# Antibody edits against a DUF5666 protein

This site on a DUF5666 domain-containing protein from Alcaligenaceae poses a mixed chemical problem. One loop carries a glutamate beside a proline and a phenylalanine, while a nearby helix presents an arginine, so a binder faces opposite charges and nonpolar surface within one footprint. All structures and binding outcomes here are computed, and none has been tested experimentally.

Target sequence: MRALLLALCLSVSSLWACAQPAPQAGDVITLEGRIVLKGNEPFVVAVLESGDRQWDLRGLTRQQMQDLQSRTVTVTGTVARPAGEAGGGMPAQLQVQSIR

Starting antibody Fv: VH: QVQLVESGGGVVRPGRSLRLSCAASGFTFSIHGMNWVRQAPGKGLEWVAYIRFNGNKKYYRDSVKGRFTISRDDSKNTLYLQMNSLRTEDTAVYYCARTGAEERDGYQADIGMDVWGLGTTVTVSS VL: DIVMTQSPLSLSVTPGEPASISCRSSQSLLFEFGLNFLDWYLQKPGHSPQLLIYLASKRASGVPDRFSGSGSGTEYTLKISRVEAEDVGVYYCMQDLQAPYTFGQGTKLEIK

Structure prediction before any mutation:
Amino acid sequence: MRALLLALCLSVSSLWACAQPAPQAGDVITLEGRIVLKGNEPFVVAVLESGDRQWDLRGLTRQQMQDLQSRTVTVTGTVARPAGEAGGGMPAQLQVQSIR
Amino acid sequence: QVQLVESGGGVVRPGRSLRLSCAASGFTFSIHGMNWVRQAPGKGLEWVAYIRFNGNKKYYRDSVKGRFTISRDDSKNTLYLQMNSLRTEDTAVYYCARTGAEERDGYQADIGMDVWGLGTTVTVSS
Amino acid sequence: DIVMTQSPLSLSVTPGEPASISCRSSQSLLFEFGLNFLDWYLQKPGHSPQLLIYLASKRASGVPDRFSGSGSGTEYTLKISRVEAEDVGVYYCMQDLQAPYTFGQGTKLEIK
């Protein structure tokens, strides 16, 4: 079912410049963007600003946050939570596997 | 030998300025949030200010906002408190304190002031 | 501001006996992931404060296991299972959930 919808979207969307289907929980994706440190104490949250979207990054150390803040990076990770309409104030989450 | 050492205290008249310093050693200073906490003679502990490990957030108690500025210089492993327009009620021992850091649920969390300096005394009197 | 209220403000304990100190906050300190952002500190006579307990129940490094913390939401308790002479001093609870961070008034513990 999901694979068939993805295939139909790709087939139809070549003319529309339709992007890949929205990432789903469990997908491994690669994103490029700028890392910004956000959140209120007691938590610090690294956010990847990729295009018009923001992704909360899970699994970074403070040293990685300090070294990578304000840099443009390429992040590969597993979608922990996709962006959703019902969670309007809840951003998408990515469990980080690697950063280049 | 994780250590914090405050300096820069002294006796001054109201309306004057002092700058406190806190030299850190024995740990990676740049990954810890830092605090100033004060204690007036015979009184309890009073939190004064905090600066996030990357310096991008600062918080102050209301009574010092606009007069005090917390800052850090990670290249010197030093925390600062610039105190302007000092008042007699600012008289206290000032402690530098490190906020502990732990990973919780995939994010970085502040967990408490786990290292304290010995304090430096500020006396504001006419 | 979150007001922290300690009880009792003074406590006199026979060595070897237990002690209990309560701390109440004017707002819940329970936050994301079920964590309670409440610390306990001890200031021994003539010394700087030292962290005893963080996240309501976690002992700081080097703190003896006779110290324990419990509670959630707006009510917290520090217990010392067997008070020793070295435990003399002033105990402070502190919330570190929301700036401005605030201490309780302190509880002075003395040996009978």

Antibody residues are marked VH or VL and numbered sequentially along each chain. Each mutant is compared with the baseline, the best design up to that point.

## 1. VH Ile31

Proline in place of VH Ile31 seems to diminish predicted affinity. The CDR-H1 isoleucine rests against target Arg62 and Gln63, whereas the mutant cannot be placed reliably. Proline may offer less packing surface or distort the loop.

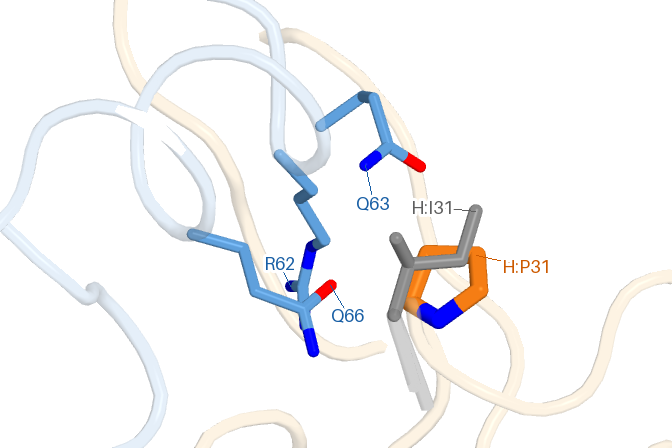
Proline (orange) in place of VH Ile31 (gray), with target Arg62, Gln63 and Gln66 (blue). These views use one predicted model apiece and draw its polar contacts as dashes; the text counts only contacts that most of the models share.

## 2. VH Asp110 and VL Leu35

With tyrosine in place of VH Asp110 and methionine in place of VL Leu35, predicted affinity is greatly reduced. The aspartate forms a salt bridge with target Arg62, while the leucine only grazes target Phe43. Losing the charge is a plausible cause, but the edits come together and the new geometry is uncertain.

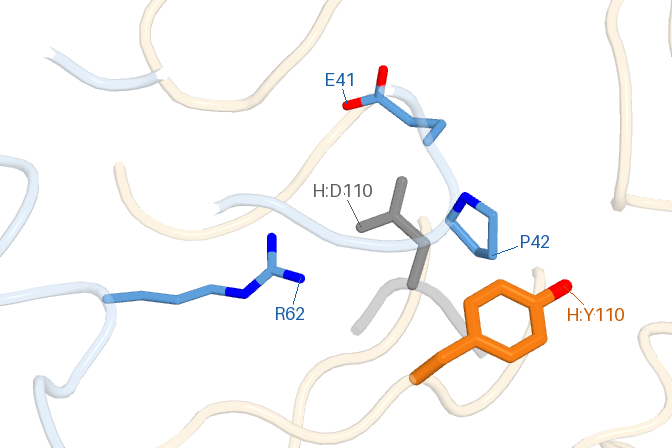
Tyrosine in place of VH Asp110, overlaid on the baseline pose, with target Glu41, Pro42 and Arg62.

## 3. VH Asp110

Binding is modelled for glutamate in place of VH Asp110, and the edit hurts it. Besides its salt bridge, aspartate makes a backbone hydrogen bond to target Pro42 and lies near the like-charged Glu41. No dependable pose emerges, but glutamate keeps the charge, suggesting that length matters.

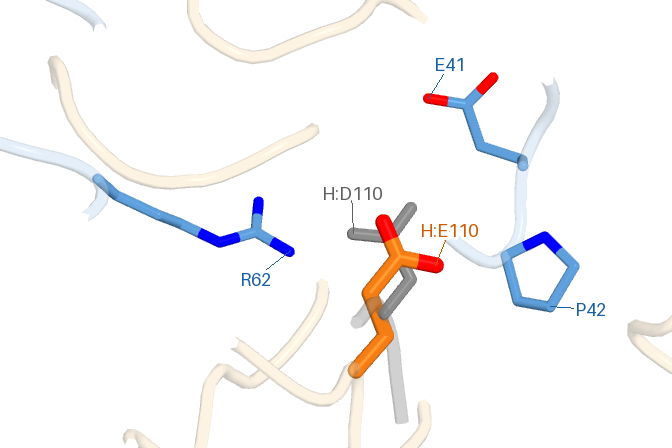
Glutamate in place of VH Asp110, overlaid on the baseline pose, with target Glu41, Pro42 and Arg62.

## 4. VH Arg52

Lysine in place of VH Arg52 appears to lower computed affinity. This CDR-H2 arginine pairs with target Glu41, hydrogen-bonds to the Gly39 backbone and lies against Val44. Lysine's contacts are unresolved, though its single amine probably cannot do all the work of a broad guanidinium group.

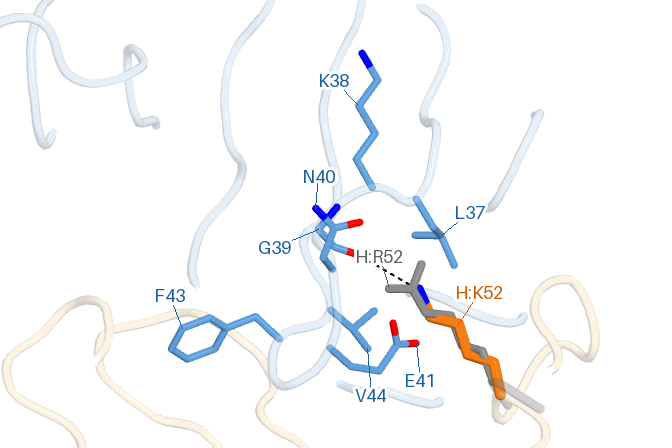
Lysine in place of VH Arg52, with target Gly39, Glu41 and Val44.

## 5. VH Arg52

With histidine in place of VH Arg52, expected affinity is reduced. The model gives no trustworthy placement. Shorter and mostly neutral, histidine is unlikely to reproduce either the salt bridge to target Glu41 or the reach to Gly39.

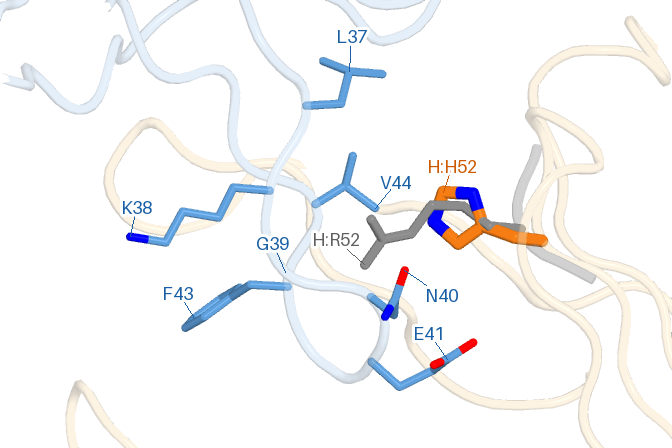
Histidine in place of VH Arg52, with target Gly39, Glu41 and Val44.

## 6. VH Gly106

Arginine in place of VH Gly106 hurts modelled binding. The CDR-H3 glycine bonds backbone to backbone with target Gly59. A bulky cation might crowd that approach or repel target Arg58, but the mutant's pose is too uncertain to tell.

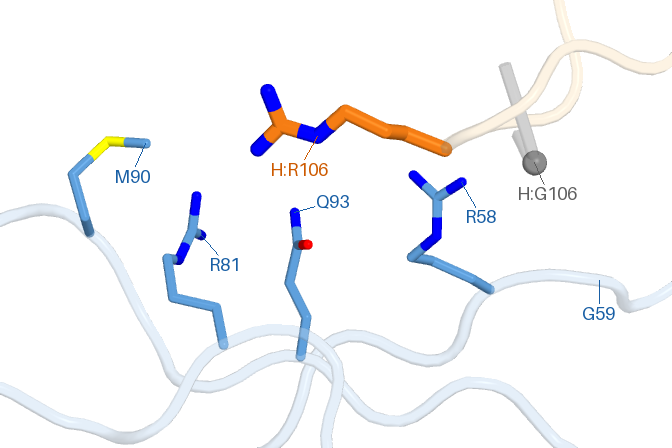
Arginine in place of VH Gly106, overlaid on the baseline pose, with target Arg58 and Gly59.

## 7. VH Phe53 and VH Ala101

Glutamine in place of VH Phe53, together with glutamate in place of VH Ala101, seems to diminish predicted affinity sharply. The ring covers target Leu37, Val44, Arg62, Met65 and Gln66, and the alanine meets Arg62. Polar replacements may spoil this packing, although no reliable structure shows which edit matters more.

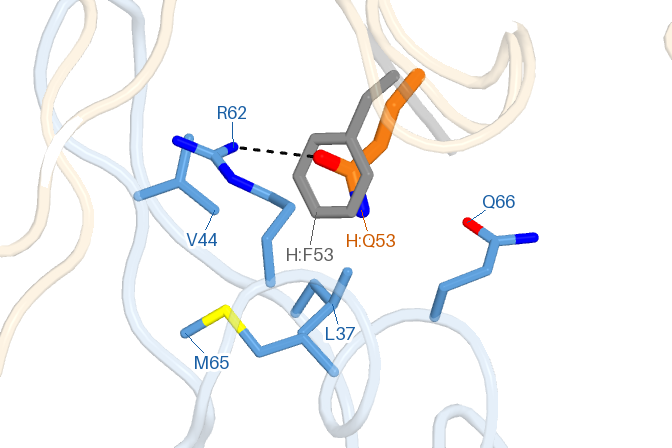
Glutamine in place of VH Phe53, with target Leu37, Val44, Arg62, Met65 and Gln66.

## 8. VH Ser30 and VH Gly33

With glycine in place of VH Ser30 and tyrosine in place of VH Gly33, computed affinity falls. The serine's backbone bonds to target Gln66, while VH Gly33 has no consistent target partner. With the new pose unsettled, contacts do not explain the loss.

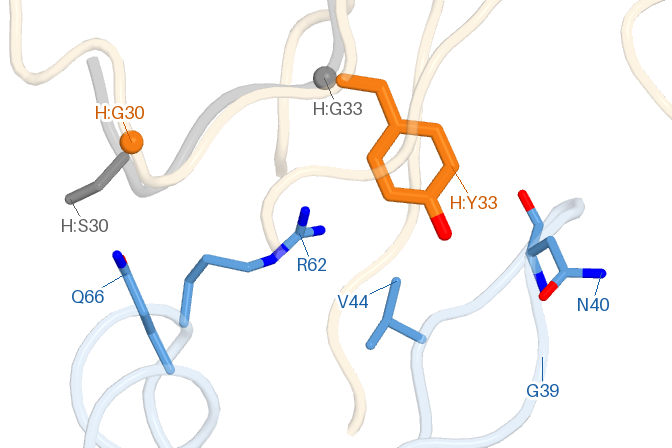
Glycine in place of VH Ser30 and tyrosine in place of VH Gly33, with target Val44, Arg62 and Gln66.

## 9. VH Phe53

Binding is modelled for leucine in place of VH Phe53, which weakens it. Leucine's placement is unclear, but it may be too small to span target Leu37 and Met65 as the ring does. Hydrophobicity alone appears insufficient.

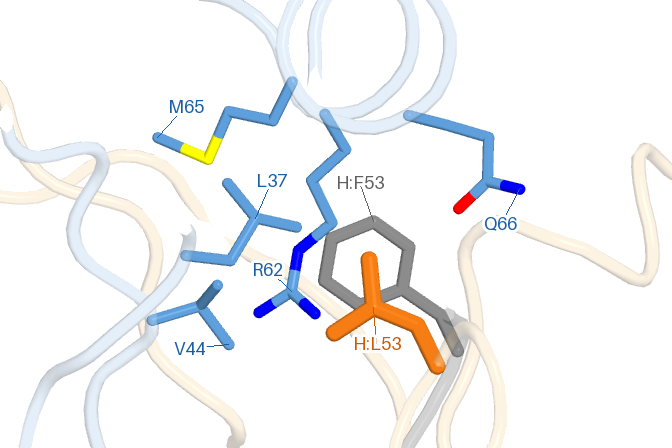
Leucine in place of VH Phe53, with target Leu37, Val44 and Met65.

## 10. VH Tyr59

Phenylalanine in place of VH Tyr59 seems to enhance predicted affinity, and this mutant becomes the baseline. The CDR-H2 ring still lies against target Glu41 but loses its hydrogen bond there.

The gain may come from adjustments elsewhere. VH Arg52 and VH Lys57 add bonds to the backbones of target Lys38 and Gly39, respectively, and VL Leu35 settles against target Phe43. Against that, VH Phe53 loses its backbone bond to target Gln66.

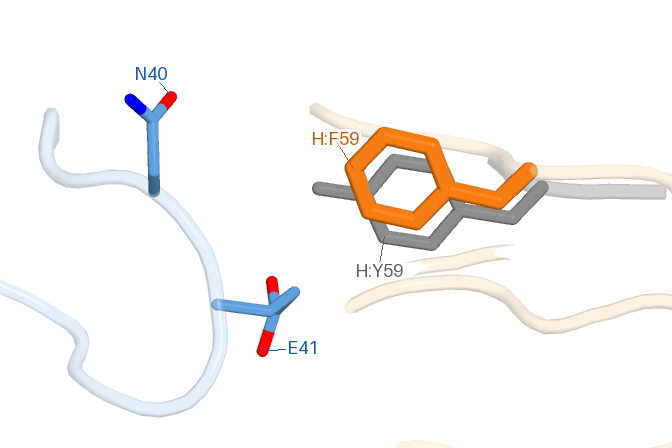
Phenylalanine in place of VH Tyr59, with target Asn40 and Glu41.

## 11. VH Tyr50 and VL Tyr101

With methionine in place of VH Tyr50 and isoleucine in place of VL Tyr101, expected affinity drops steeply. Both tyrosines border target Glu41, the VL ring only marginally. They may help shape the surface that receives it, but the mutant lacks a credible pose and neither edit is tested alone.

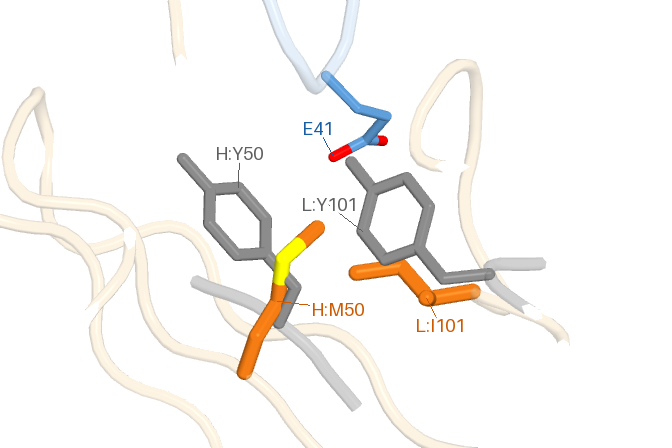
Methionine in place of VH Tyr50 and isoleucine in place of VL Tyr101, with target Glu41.

## 12. VH Phe59 and VL Phe31

Tyrosine in place of VH Phe59, combined with histidine in place of VL Phe31, helps modelled binding, and both edits carry forward. The restored tyrosine hydrogen-bonds to target Asn40 and Glu41, while the CDR-L1 histidine keeps the old ring's contacts with target Pro42 and Phe43. VH Tyr50 gains a bond to target Glu41, and VH Arg104 and VH Asp110 add packing on the same loop. VH Arg52 loses two bonds to the target backbone, and VH Phe53 leaves target Val44.

Histidine is now the only difference from the start, so it accounts for the net gain, perhaps because a smaller, more polar ring lets the target loop seat differently.

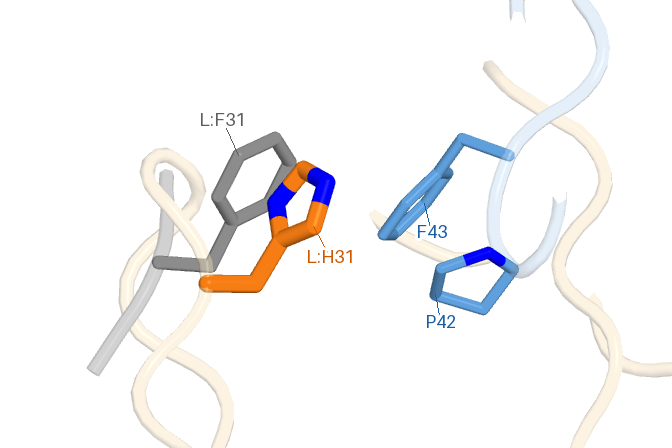
Histidine in place of VL Phe31, with target Pro42 and Phe43.

## 13. VH Ser30 and VH Asp110

Aspartate in place of VH Ser30, with alanine in place of VH Asp110, appears to diminish computed affinity. Both positions keep their backbone bonds, but alanine gives up the salt bridge to target Arg62 and the packing against Pro42. That loss probably outweighs new CDR-H2 contacts with target Leu37 and Val44, though either edit could contribute.

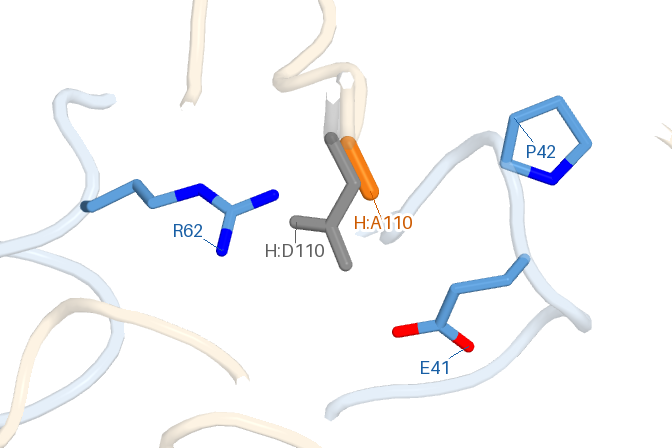
Alanine in place of VH Asp110, with target Glu41, Pro42 and Arg62.

## 14. VH Lys57

With glutamine in place of VH Lys57, predicted affinity is greatly reduced. Lysine hydrogen-bonds to target Asn40, whereas glutamine finds no lasting partner. Target Glu41 also loses its salt bridge with VH Arg52 and its bond with VH Tyr50. Although VH Phe53 and VH Gln108 gain contacts, the pattern suggests that lysine helps hold the acidic loop in position.

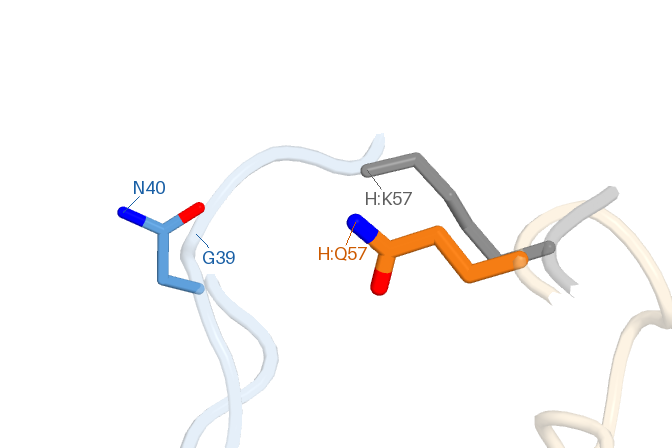
Glutamine in place of VH Lys57, with target Gly39 and Asn40.

## 15. VL Phe33

Binding is modelled for tyrosine in place of VL Phe33, which hurts it. Either ring lies against target Phe43, but VH Arg104 loses its contact there, while VH Ala109 gains a backbone bond to target Arg62. The added hydroxyl finds no target partner and may be costly to desolvate.

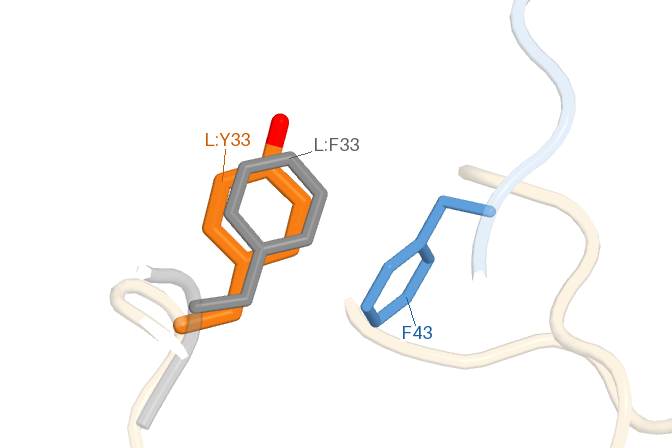
Tyrosine in place of VL Phe33, with target Phe43.

## 16. VH Ala101

Histidine in place of VH Ala101 seems to enhance predicted affinity, and the edit is kept. In the baseline, alanine only brushes target Arg62. Histidine packs against it, and VH Ile31 adds a backbone bond to the same arginine. The ring plausibly fills space that a methyl group leaves open.

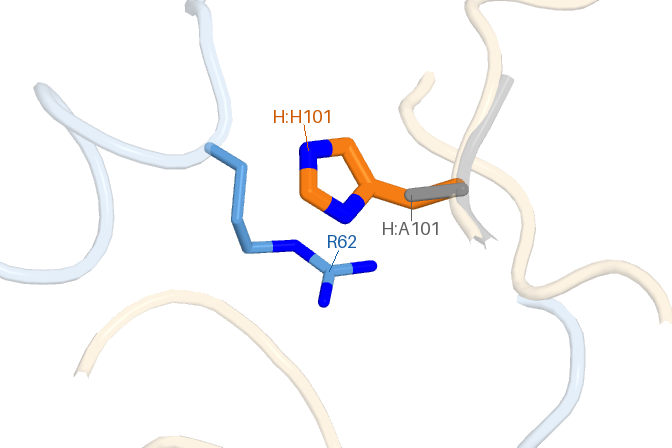
Histidine in place of VH Ala101, with target Arg62.

## The resulting design

Mutant 16 is the best overall, with predicted binding far better than the start. It carries histidine in place of both VH Ala101 and VL Phe31, and its interface is modelled with confidence.

Final sequence: VH: QVQLVESGGGVVRPGRSLRLSCAASGFTFSIHGMNWVRQAPGKGLEWVAYIRFNGNKKYYRDSVKGRFTISRDDSKNTLYLQMNSLRTEDTAVYYCARTGHEERDGYQADIGMDVWGLGTTVTVSS VL: DIVMTQSPLSLSVTPGEPASISCRSSQSLLHEFGLNFLDWYLQKPGHSPQLLIYLASKRASGVPDRFSGSGSGTEYTLKISRVEAEDVGVYYCMQDLQAPYTFGQGTKLEIK

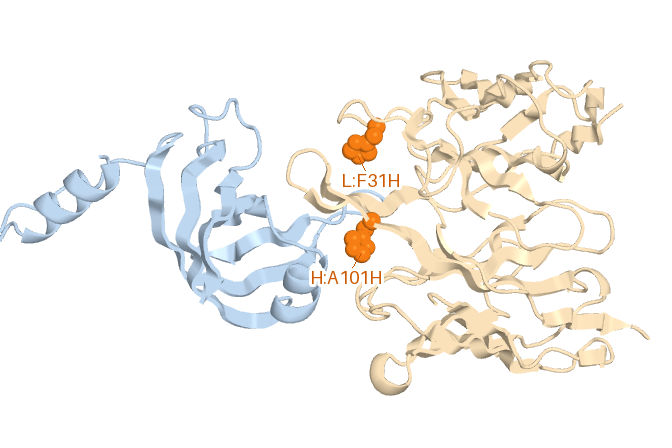
The final complex, with the target pale blue, the antibody pale orange, and VH His101 and VL His31 as orange spheres.

## What this target wants

Around target Asn40 and Glu41, the predictions favor cations and aromatic rings: VH Arg52, VH Lys57 and probably VH Tyr50. At VH position 59, phenylalanine beats tyrosine in the starting background but is untested alongside VL His31. Over target Pro42 and Phe43, they favor VL His31 and VL Phe33, accompanied by the unedited VL Phe37 and VH Tyr107.

At the target helix bearing Arg62, they favor the short acid of VH Asp110, the ring of VH His101, and nonpolar packing from VH Ile31 and VH Phe53.

The models argue against proline at VH position 31 and arginine at VH position 106. They also discourage seemingly conservative swaps at VH Arg52, VH Phe53, VH Asp110 and VL Phe33, where shape appears to matter along with charge or hydrophobicity.